Researcher: The target is universal stress protein UspA from Halobacteriaceae: MRKILVPVDGSEQADAALAYAIERFSDAEITALHVVDLPQGYFAATAGDPEEIPSVEHHKEEARELLEAVEAEAEQFGGGVETDIATGDPADEILEYASAHDFDEIVIGSRGISGVGRIVFGSVAEKVVRRAEIPVVVVH

The starting antibody Fv, numbered sequentially along each chain, is: VH: DVQLQESGPSLVKPSQTLSLTCSVTGDSITGKAWSWIRKFPGNRLEYMGYVISSGYTYYNPSLKSRISITRDTSKNQYYLDLNSVTTEDTATYYCANNGFDYWGQGTLVTVSA VL: DIVLTQSPATLSVTPGNSVSLSCRASQSVLKFVHWYQQKSHESPRLLIKAASESVSGIPSRFSGSGSGTDFTLSINSVETEDFGMYFCQQLYQRPNTFGGGTKLEIK

Structure prediction before any mutation:
């Protein structure tokens, strides 16, 4: 069974990527992943105790709500998705998660076209496209 | 088997709040999303919105701030409140699961002076 | 909002004949269309999900096809219990929307 990773963040581009994955890979195991980005330097100030970071727990609660909404929307499509949360740098965690769980492809939303008609990737999508060692489908 | 059943008043006066209950049996509402849909005279269906047991909601923008969908997991029920109703809100109201394979029987609500 | 246009509005058929019902979307909805049957005094009954996927308990004479903007529900050898209203619903873009329906009636 193919394993498809779809990073999600609540944006329309991420929603489009998920819809594309569900339609195109109907027999696949689809995982919607949200990465909670941690504030730089906070671990150094707290001696590396992440449970002493109140903003991390707040962001995890927002991630749970996001992923519940993702599951609800996928159910309406007639498909199911698995969901998961990771913490850290979004591009690094997406790539590490895909490798650690033996994903076959990444389907990721892009930022839209800016100004002069060029496609302008978001910084996360750009890093994933450049660094991935598995196929990446970019959905506009 | 999952069963849904709507309950509430069949007659509501204009400007009042329409309040309905959906009772769910055969499954827990926890961890799932649950929908309200209505059918107007003339066979026009409108998706109204859903609630997840965590309290997250999605509402059709056509209903603006008039709609509220809530739940009570201890009673295995979820609810529709539609404020400031007019005669144009006269419809048969359905509750349904988010996959749309289970529907309540529907309840006709008439809004009349 | 995405508009779904169903045609014909009414379809008269002799039992035993086959029919096709049309649903056309105002923009692409990929394959995310459900089909429903609704008989008098009953709630909607899901027939087909995601354009062509079968639903447990639905007779095999019901089938769906299409993607993008054009969708078809086919009923092979209509039976007397099939008369009633038929609706399509798109689930690609919020708010999800329904078509205006096709009434299937005896000729």
């Amino acid at each position: 069974m193919r394993k498809i990773l779809v990073p999600v963040d609540g944006s329309e581009q991420a929603d489009a990527a998920l819809a594309y994955a569900i339609e195109r890979f109907s027999d696949a195991e689809i995982t919607a992943l949200h990465v909670v980005d941690l504030p730089q330097g906070y671990f150094a100030a707290t001696a590396g105790d992440p449970e002493e970071i109140p903003s991390v727990e707040h962001h995890k609660e927002e991630a749970r709500e996001l992923l519940e909404a993702v599951e609800a929307e996928a159910e309406q499509f007639g498909g199911g998705v698995e969901t998961d949360i990771a913490t850290g740098d979004p591009a690094d965690e997406i790539l590490e998660y895909a490798s650690a769980h033996d994903f076959d492809e990444i389907v990721i939303g892009s930022r839209g076209i800016s100004g002069v008609g060029r496609i302008v990737f978001g910084s996360v999508a750009e890093k994933v496209v450049r660094r991935a060692e598995i196929p990446v489908v970019v959905v506009h | 088997d999952v069963q849904l059943q709507e309950s509430g008043p069949s007659l509501v006066k204009p400007s009042q709040t329409l309040s309905l209950t959906c009772s769910v049996t055969g499954d827990s509402i926890t961890g799932k999303a649950w929908s309200w849909i209505r059918k107007f005279p003339g066979n026009r269906l409108e998706y109204m919105g859903y609630v997840i047991s965590s309290g997250y909601t999605y509402y059709n923008p056509s209903l603006k701030s008039r709609i509220s969908i809530t739940r009570d997991t201890s009673k295995n029920q979820y609810y529709l409140d539609l404020n400031s109703v007019t005669t144009e809100d006269t419809a048969t109201y359905y509750c349904a699961n988010n996959g749309f394979d289970y529907w309540g029987q529907g309840t006709l609500v008439t809004v009349s002076a | 909002d995405i508009v779904l246009t169903q045609s014909p509005a009414t379809l008269s058929v002799t039992p035993g004949n086959s029919v096709s019902l049309s649903c056309r979307a105002s923009q692409s909805v990929l394959k995310f269309v459900h089909w429903y049957q609704q008989k008098s005094h009953e709630s909607p009954r899901l027939l087909i999900k995601a354009a062509s996927e079968s639903v447990s308990g639905i007779p095999s004479r019901f089938s769906g096809s299409g993607s993008g903007t054009d969708f078809t529900l086919s009923i092979n050898s209509v039976e007397t219990e099939d008369f009633g209203m038929y609706f399509c619903q798109q689930l690609y873009q919020r708010p999800n929307t329904f078509g205006g329906g096709t009434k299937l009636e005896i000729k």

All structures and binding effects here are computed, not measured.

The first round puts glutamate in place of VH Ser54 and leucine in place of VL Tyr92. Does the variant bind more tightly than the starting design?

Modeller: No, it is predicted to bind far less tightly, with no reliable pose. Ser54 hydrogen-bonds to the target's Glu68, which another glutamate could repel, and Tyr92 rests on target Ala19. Either substitution could be responsible.

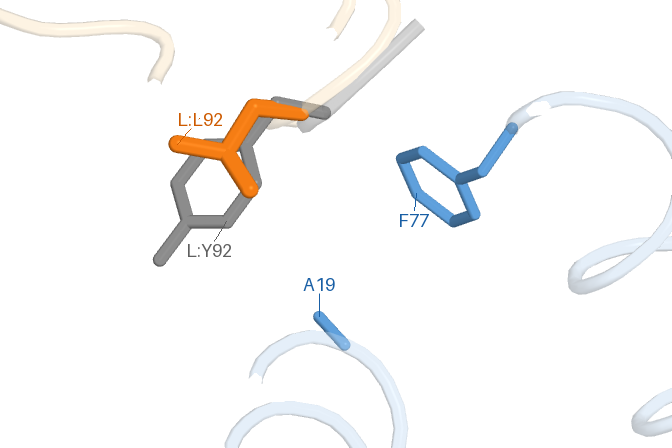
Leucine in place of VL Tyr92 near target Ala19 and Phe77, with the old side chain gray, the new orange and the target's residues blue. Throughout, dashed lines are the polar contacts of just the one model drawn; the text follows the consensus of the predictions, so the two can differ.

Researcher: Take phenylalanine in place of VH Tyr50, threonine in place of VH Ile52, serine in place of VL Phe32 and tyrosine in place of VL Arg94. Is binding kept, gained or lost?

Modeller: A large loss is likely. Tyr50's hydrogen bond and Arg94's salt bridge to target Glu73 are both forfeited. Smaller side chains also replace Ile52, against target Glu68, and Phe32, against target Ala19, Ile22, Glu23 and Phe77.

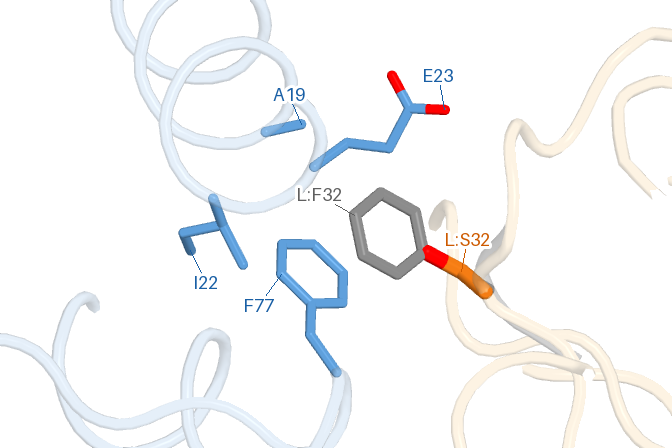
Serine in place of VL Phe32, overlaid on the earlier pose beside target Ala19, Ile22, Glu23 and Phe77.

Researcher: With serine in place of VL Leu30 and isoleucine in place of VL Phe32, will binding be worse?

Modeller: Yes, far worse in the prediction. Serine offers little to replace Leu30's packing on target Glu23, and isoleucine, though hydrophobic, may not cover the patch under Phe32's ring.

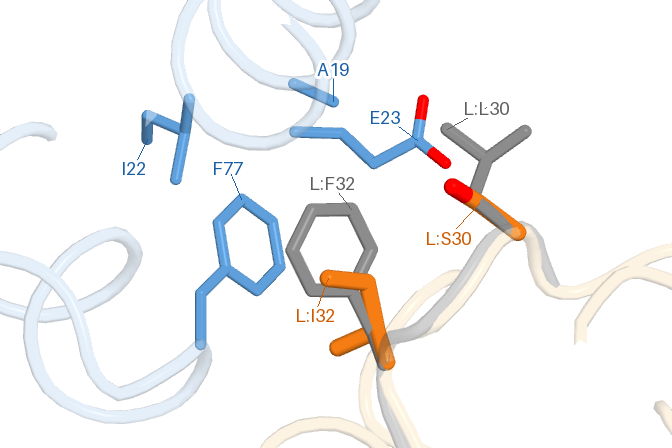
Serine in place of VL Leu30 and isoleucine in place of VL Phe32, overlaid near target Ala19, Ile22, Glu23 and Phe77.

Researcher: Does histidine in place of VL Phe32, with arginine in place of VL Leu91, tighten binding?

Modeller: No, modelled binding is far weaker. Both original residues touch target Phe77, and Leu91 also meets target Gln76. A polar ring and a charge probably suit this hydrophobic spot poorly.

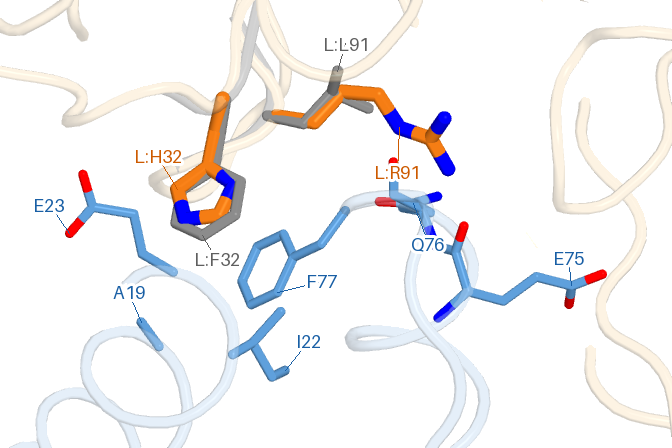
Histidine in place of VL Phe32 and arginine in place of VL Leu91, overlaid near target Ile22, Gln76 and Phe77.

Researcher: What is expected from valine in place of VL Leu91 and phenylalanine in place of VL Gln93?

Modeller: A likely gain in binding, making this the incumbent. Valine keeps leucine's contacts, while Phe93, like the glutamine, has no lasting contact. Elsewhere, VH Ala33 meets target Ala72, and VH Asn98 and VL Lys49 gain hydrogen bonds to the target backbone at Gln76 and Gly78, respectively. The benefit may be indirect.

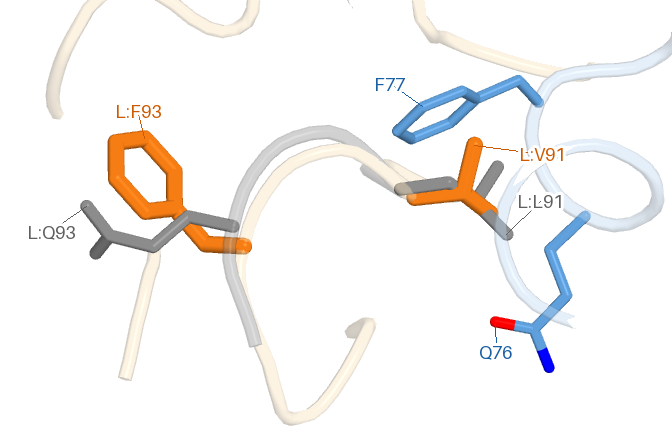
Valine in place of VL Leu91 and phenylalanine in place of VL Gln93, with target Gln76 and Phe77.

Researcher: Consider leucine in place of VH Tyr50, glutamine in place of VH Ser54, arginine in place of VH Gly99 and methionine in place of VL Arg94. Does binding suffer?

Modeller: Yes, the predicted drop is large, and no dependable pose emerges. Target Glu73 again loses both polar partners, Ser54's bond to target Glu68 is at risk, and a long side chain replaces the glycine beside target Glu75. Their effects cannot be separated.

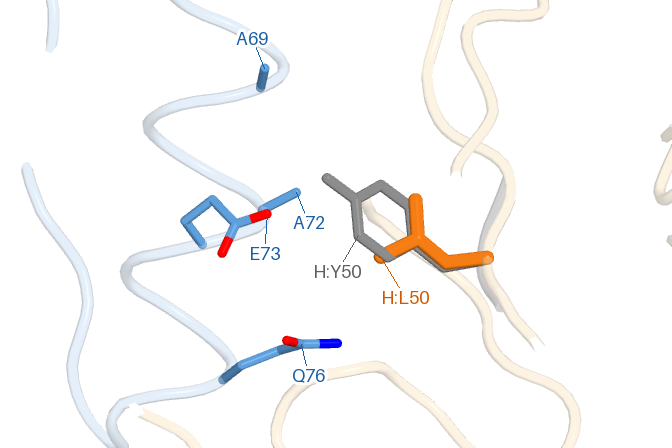
Leucine in place of VH Tyr50, overlaid near target Ala69, Ala72, Glu73 and Gln76.

Researcher: Does phenylalanine in place of VL Leu30 bind more tightly than the incumbent?

Modeller: No, less tightly, as modelled. The ring packs only on target Glu23, as leucine does, and VH Ile52 loses touch with target Ala72. The extra bulk may shift the fit without finding new surface.

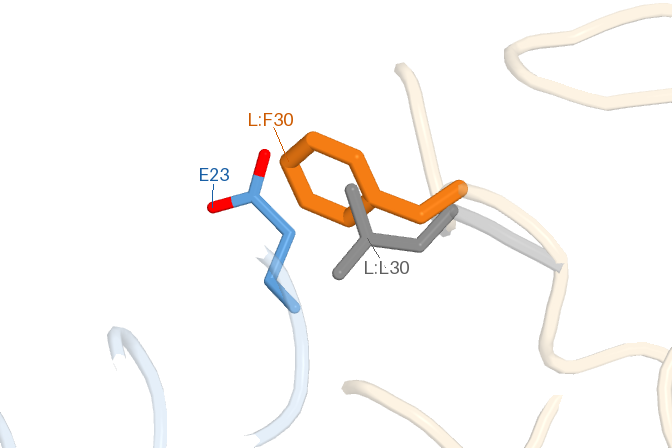
Phenylalanine in place of VL Leu30 beside target Glu23, with the old binder overlaid on the new pose.

Researcher: Does tyrosine in place of VH Gly99 keep, gain or lose binding?

Modeller: It is likely to keep it, and the incumbent stays. Glycine only grazes target Glu75, whereas tyrosine packs on Glu75 and Gly78. VL Lys49 stops packing on that target glycine, perhaps cancelling the benefit.

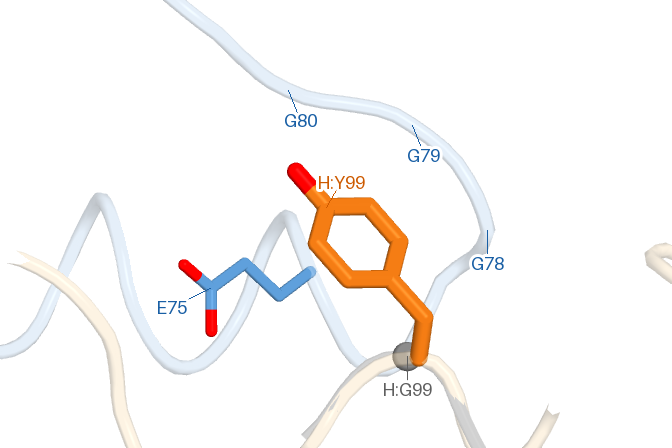
Tyrosine in place of VH Gly99 near target Glu75 and Gly78.

Researcher: Is serine in place of VH Asn98 going to bind worse?

Modeller: Yes, it is predicted to be far worse, with no credible pose. Asn98 hydrogen-bonds to target Gln76 and the backbone of Ala72, and packs on Glu75 and Gln76. Serine is probably too short to bridge these points as the amide does.

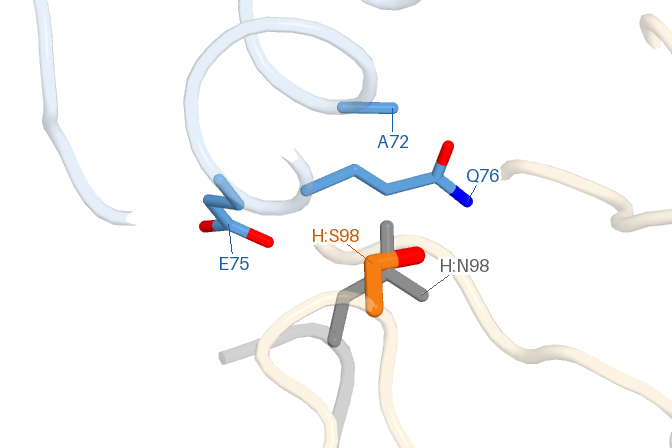
Serine in place of VH Asn98 near target Ala72, Glu75 and Gln76.

Researcher: Does serine in place of VL Arg94 strengthen binding?

Modeller: No, computed binding is about equal, so the incumbent stands. The salt bridge to target Glu73 disappears, as does VH Ile52's contact with target Ala72. That bridge apparently contributes little here, so its loss alone is unlikely to explain the earlier large drops.

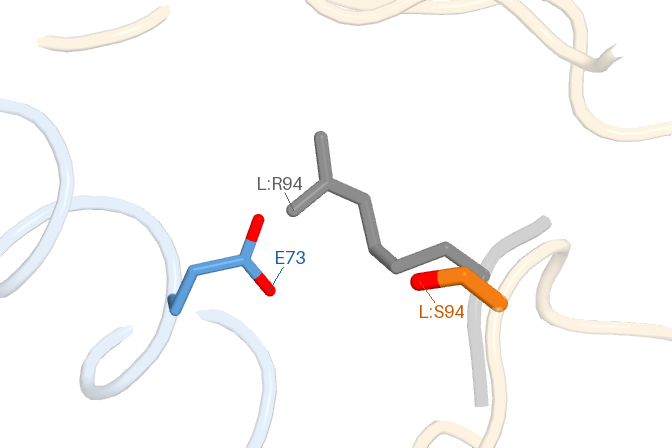
Serine in place of VL Arg94 near target Glu73.

Researcher: What about alanine in place of VH Asn98, leucine in place of VH Gly99, isoleucine in place of VH Phe100 and lysine in place of VL Val91?

Modeller: Binding is likely to fall sharply. Asn98, Phe100 and Val91 all contact target Gln76. Losing the amide could suffice, judging by the serine variant, and a charge beside target Phe77 may add to the cost.

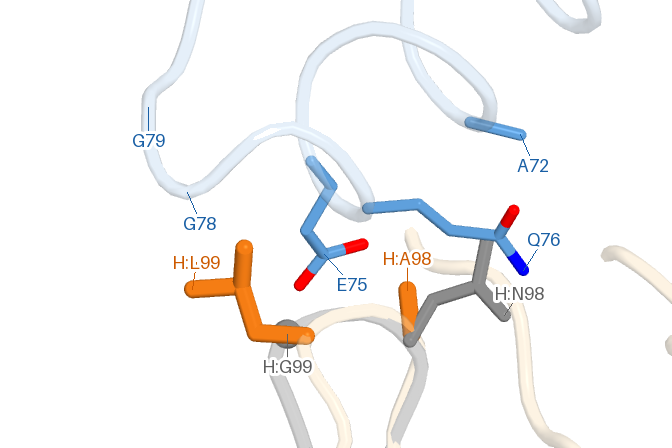
Alanine in place of VH Asn98 and leucine in place of VH Gly99, overlaid near target Ala72, Glu75 and Gln76.

Researcher: Take asparagine in place of VH Tyr56, tyrosine in place of VH Gly99, leucine in place of VL Val91 and serine in place of VL Pro95. Is binding worse?

Modeller: No, it is predicted to be better, and this becomes the incumbent. Position 56 trades packing on target Ala69 for hydrogen bonds to Glu68 and the backbone of Glu65. Tyr99 lies on target Glu75, the restored Leu91 touches Gln76, and Ser95 has no stable contact. VL Phe93 reaches target Asp15 and VL Leu30 reaches Ala19, while VH Ala33 and Tyr50 stop packing on Ala72. This suggests a shifted fit, for which no single substitution can take credit.

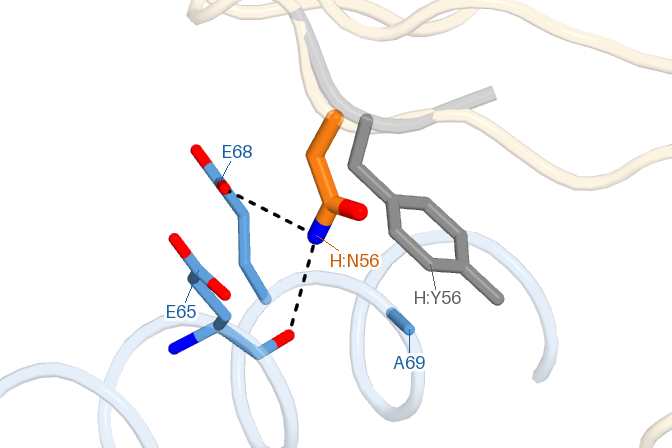
Asparagine in place of VH Tyr56 near target Glu65, Glu68 and Ala69.

Researcher: Does leucine in place of VH Ala33, with glutamine in place of VL Phe93, bind more tightly?

Modeller: No, far less tightly in the prediction. In the incumbent, Phe93 nestles among target Asp15, Leu18, Ala19, Ile22, Glu73 and Ala74, and glutamine probably fills this largely nonpolar site poorly. Leucine might also crowd target Ala72, which Ala33 just brushes.

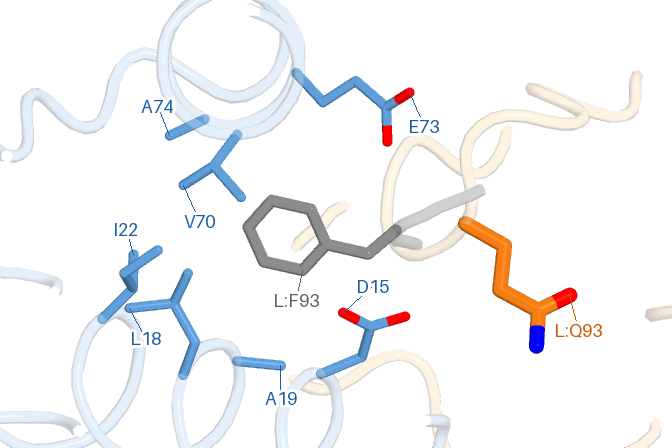
Glutamine in place of VL Phe93, overlaid near target Asp15, Leu18, Ala19, Ile22, Glu73 and Ala74.

Researcher: On this incumbent, does phenylalanine in place of VL Leu30 keep, gain or lose binding?

Modeller: It is likely to gain, and the substitution is adopted. The ring keeps leucine's contacts with target Ala19 and Glu23 and adds Tyr20. VL Tyr92 gains a hydrogen bond to the backbone of target Ala16, though VL Phe93 leaves Ile22. The intervening substitutions seem to have brought position 30 within reach of surface the ring previously missed.

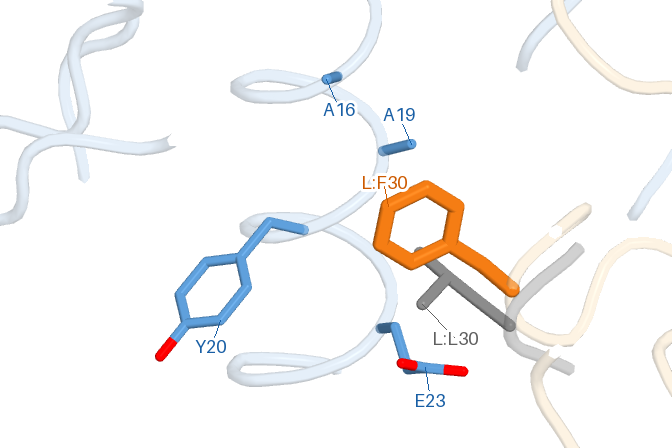
Phenylalanine in place of VL Leu30 near target Ala16, Ala19, Tyr20 and Glu23.

Researcher: Which design is best overall?

Modeller: This last one, predicted to bind far better than the start, with a confident interface. It carries VH Asn56 and Tyr99, and VL Phe30, Phe93 and Ser95: VH: DVQLQESGPSLVKPSQTLSLTCSVTGDSITGKAWSWIRKFPGNRLEYMGYVISSGNTYYNPSLKSRISITRDTSKNQYYLDLNSVTTEDTATYYCANNYFDYWGQGTLVTVSA VL: DIVLTQSPATLSVTPGNSVSLSCRASQSVFKFVHWYQQKSHESPRLLIKAASESVSGIPSRFSGSGSGTDFTLSINSVETEDFGMYFCQQLYFRSNTFGGGTKLEIK

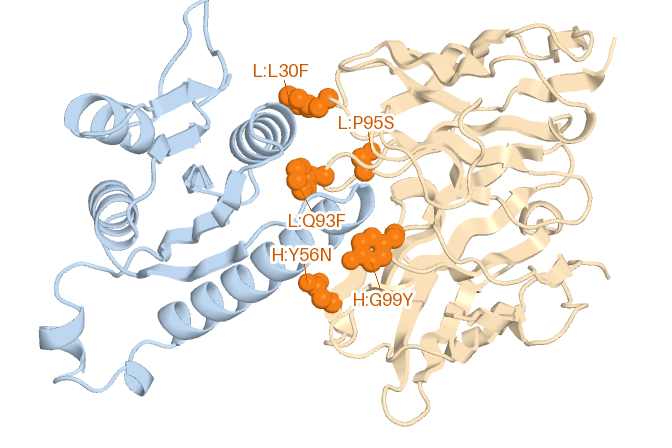
The final complex, with the target pale blue, the binder pale orange and side chains that differ from the start as orange spheres.

Researcher: What does this target want from a binder?

Modeller: The predictions favor aromatic rings at VL 30, 32 and 93 over the helical patch around target Ala19, Tyr20, Ile22 and Phe77, although the ring at 30 helps only once its surroundings suit it. VL 91 takes leucine or valine beside target Gln76.

On the acidic stretch from target Glu65 to Glu75, they favor neutral hydrogen-bond donors: VH Tyr50, Ser54, Asn56 and especially Asn98, which also holds target Gln76. VH 99 accepts glycine or tyrosine. VL Arg94 ends up paired with target Asp15, but its earlier bridge to Glu73 appears dispensable.

Avoid shortening VH Asn98. On the weaker evidence of combined substitutions, also avoid replacing VL Phe32 or the engaged Phe93, putting a positive charge at VL 91, or facing target Glu68 with another acid.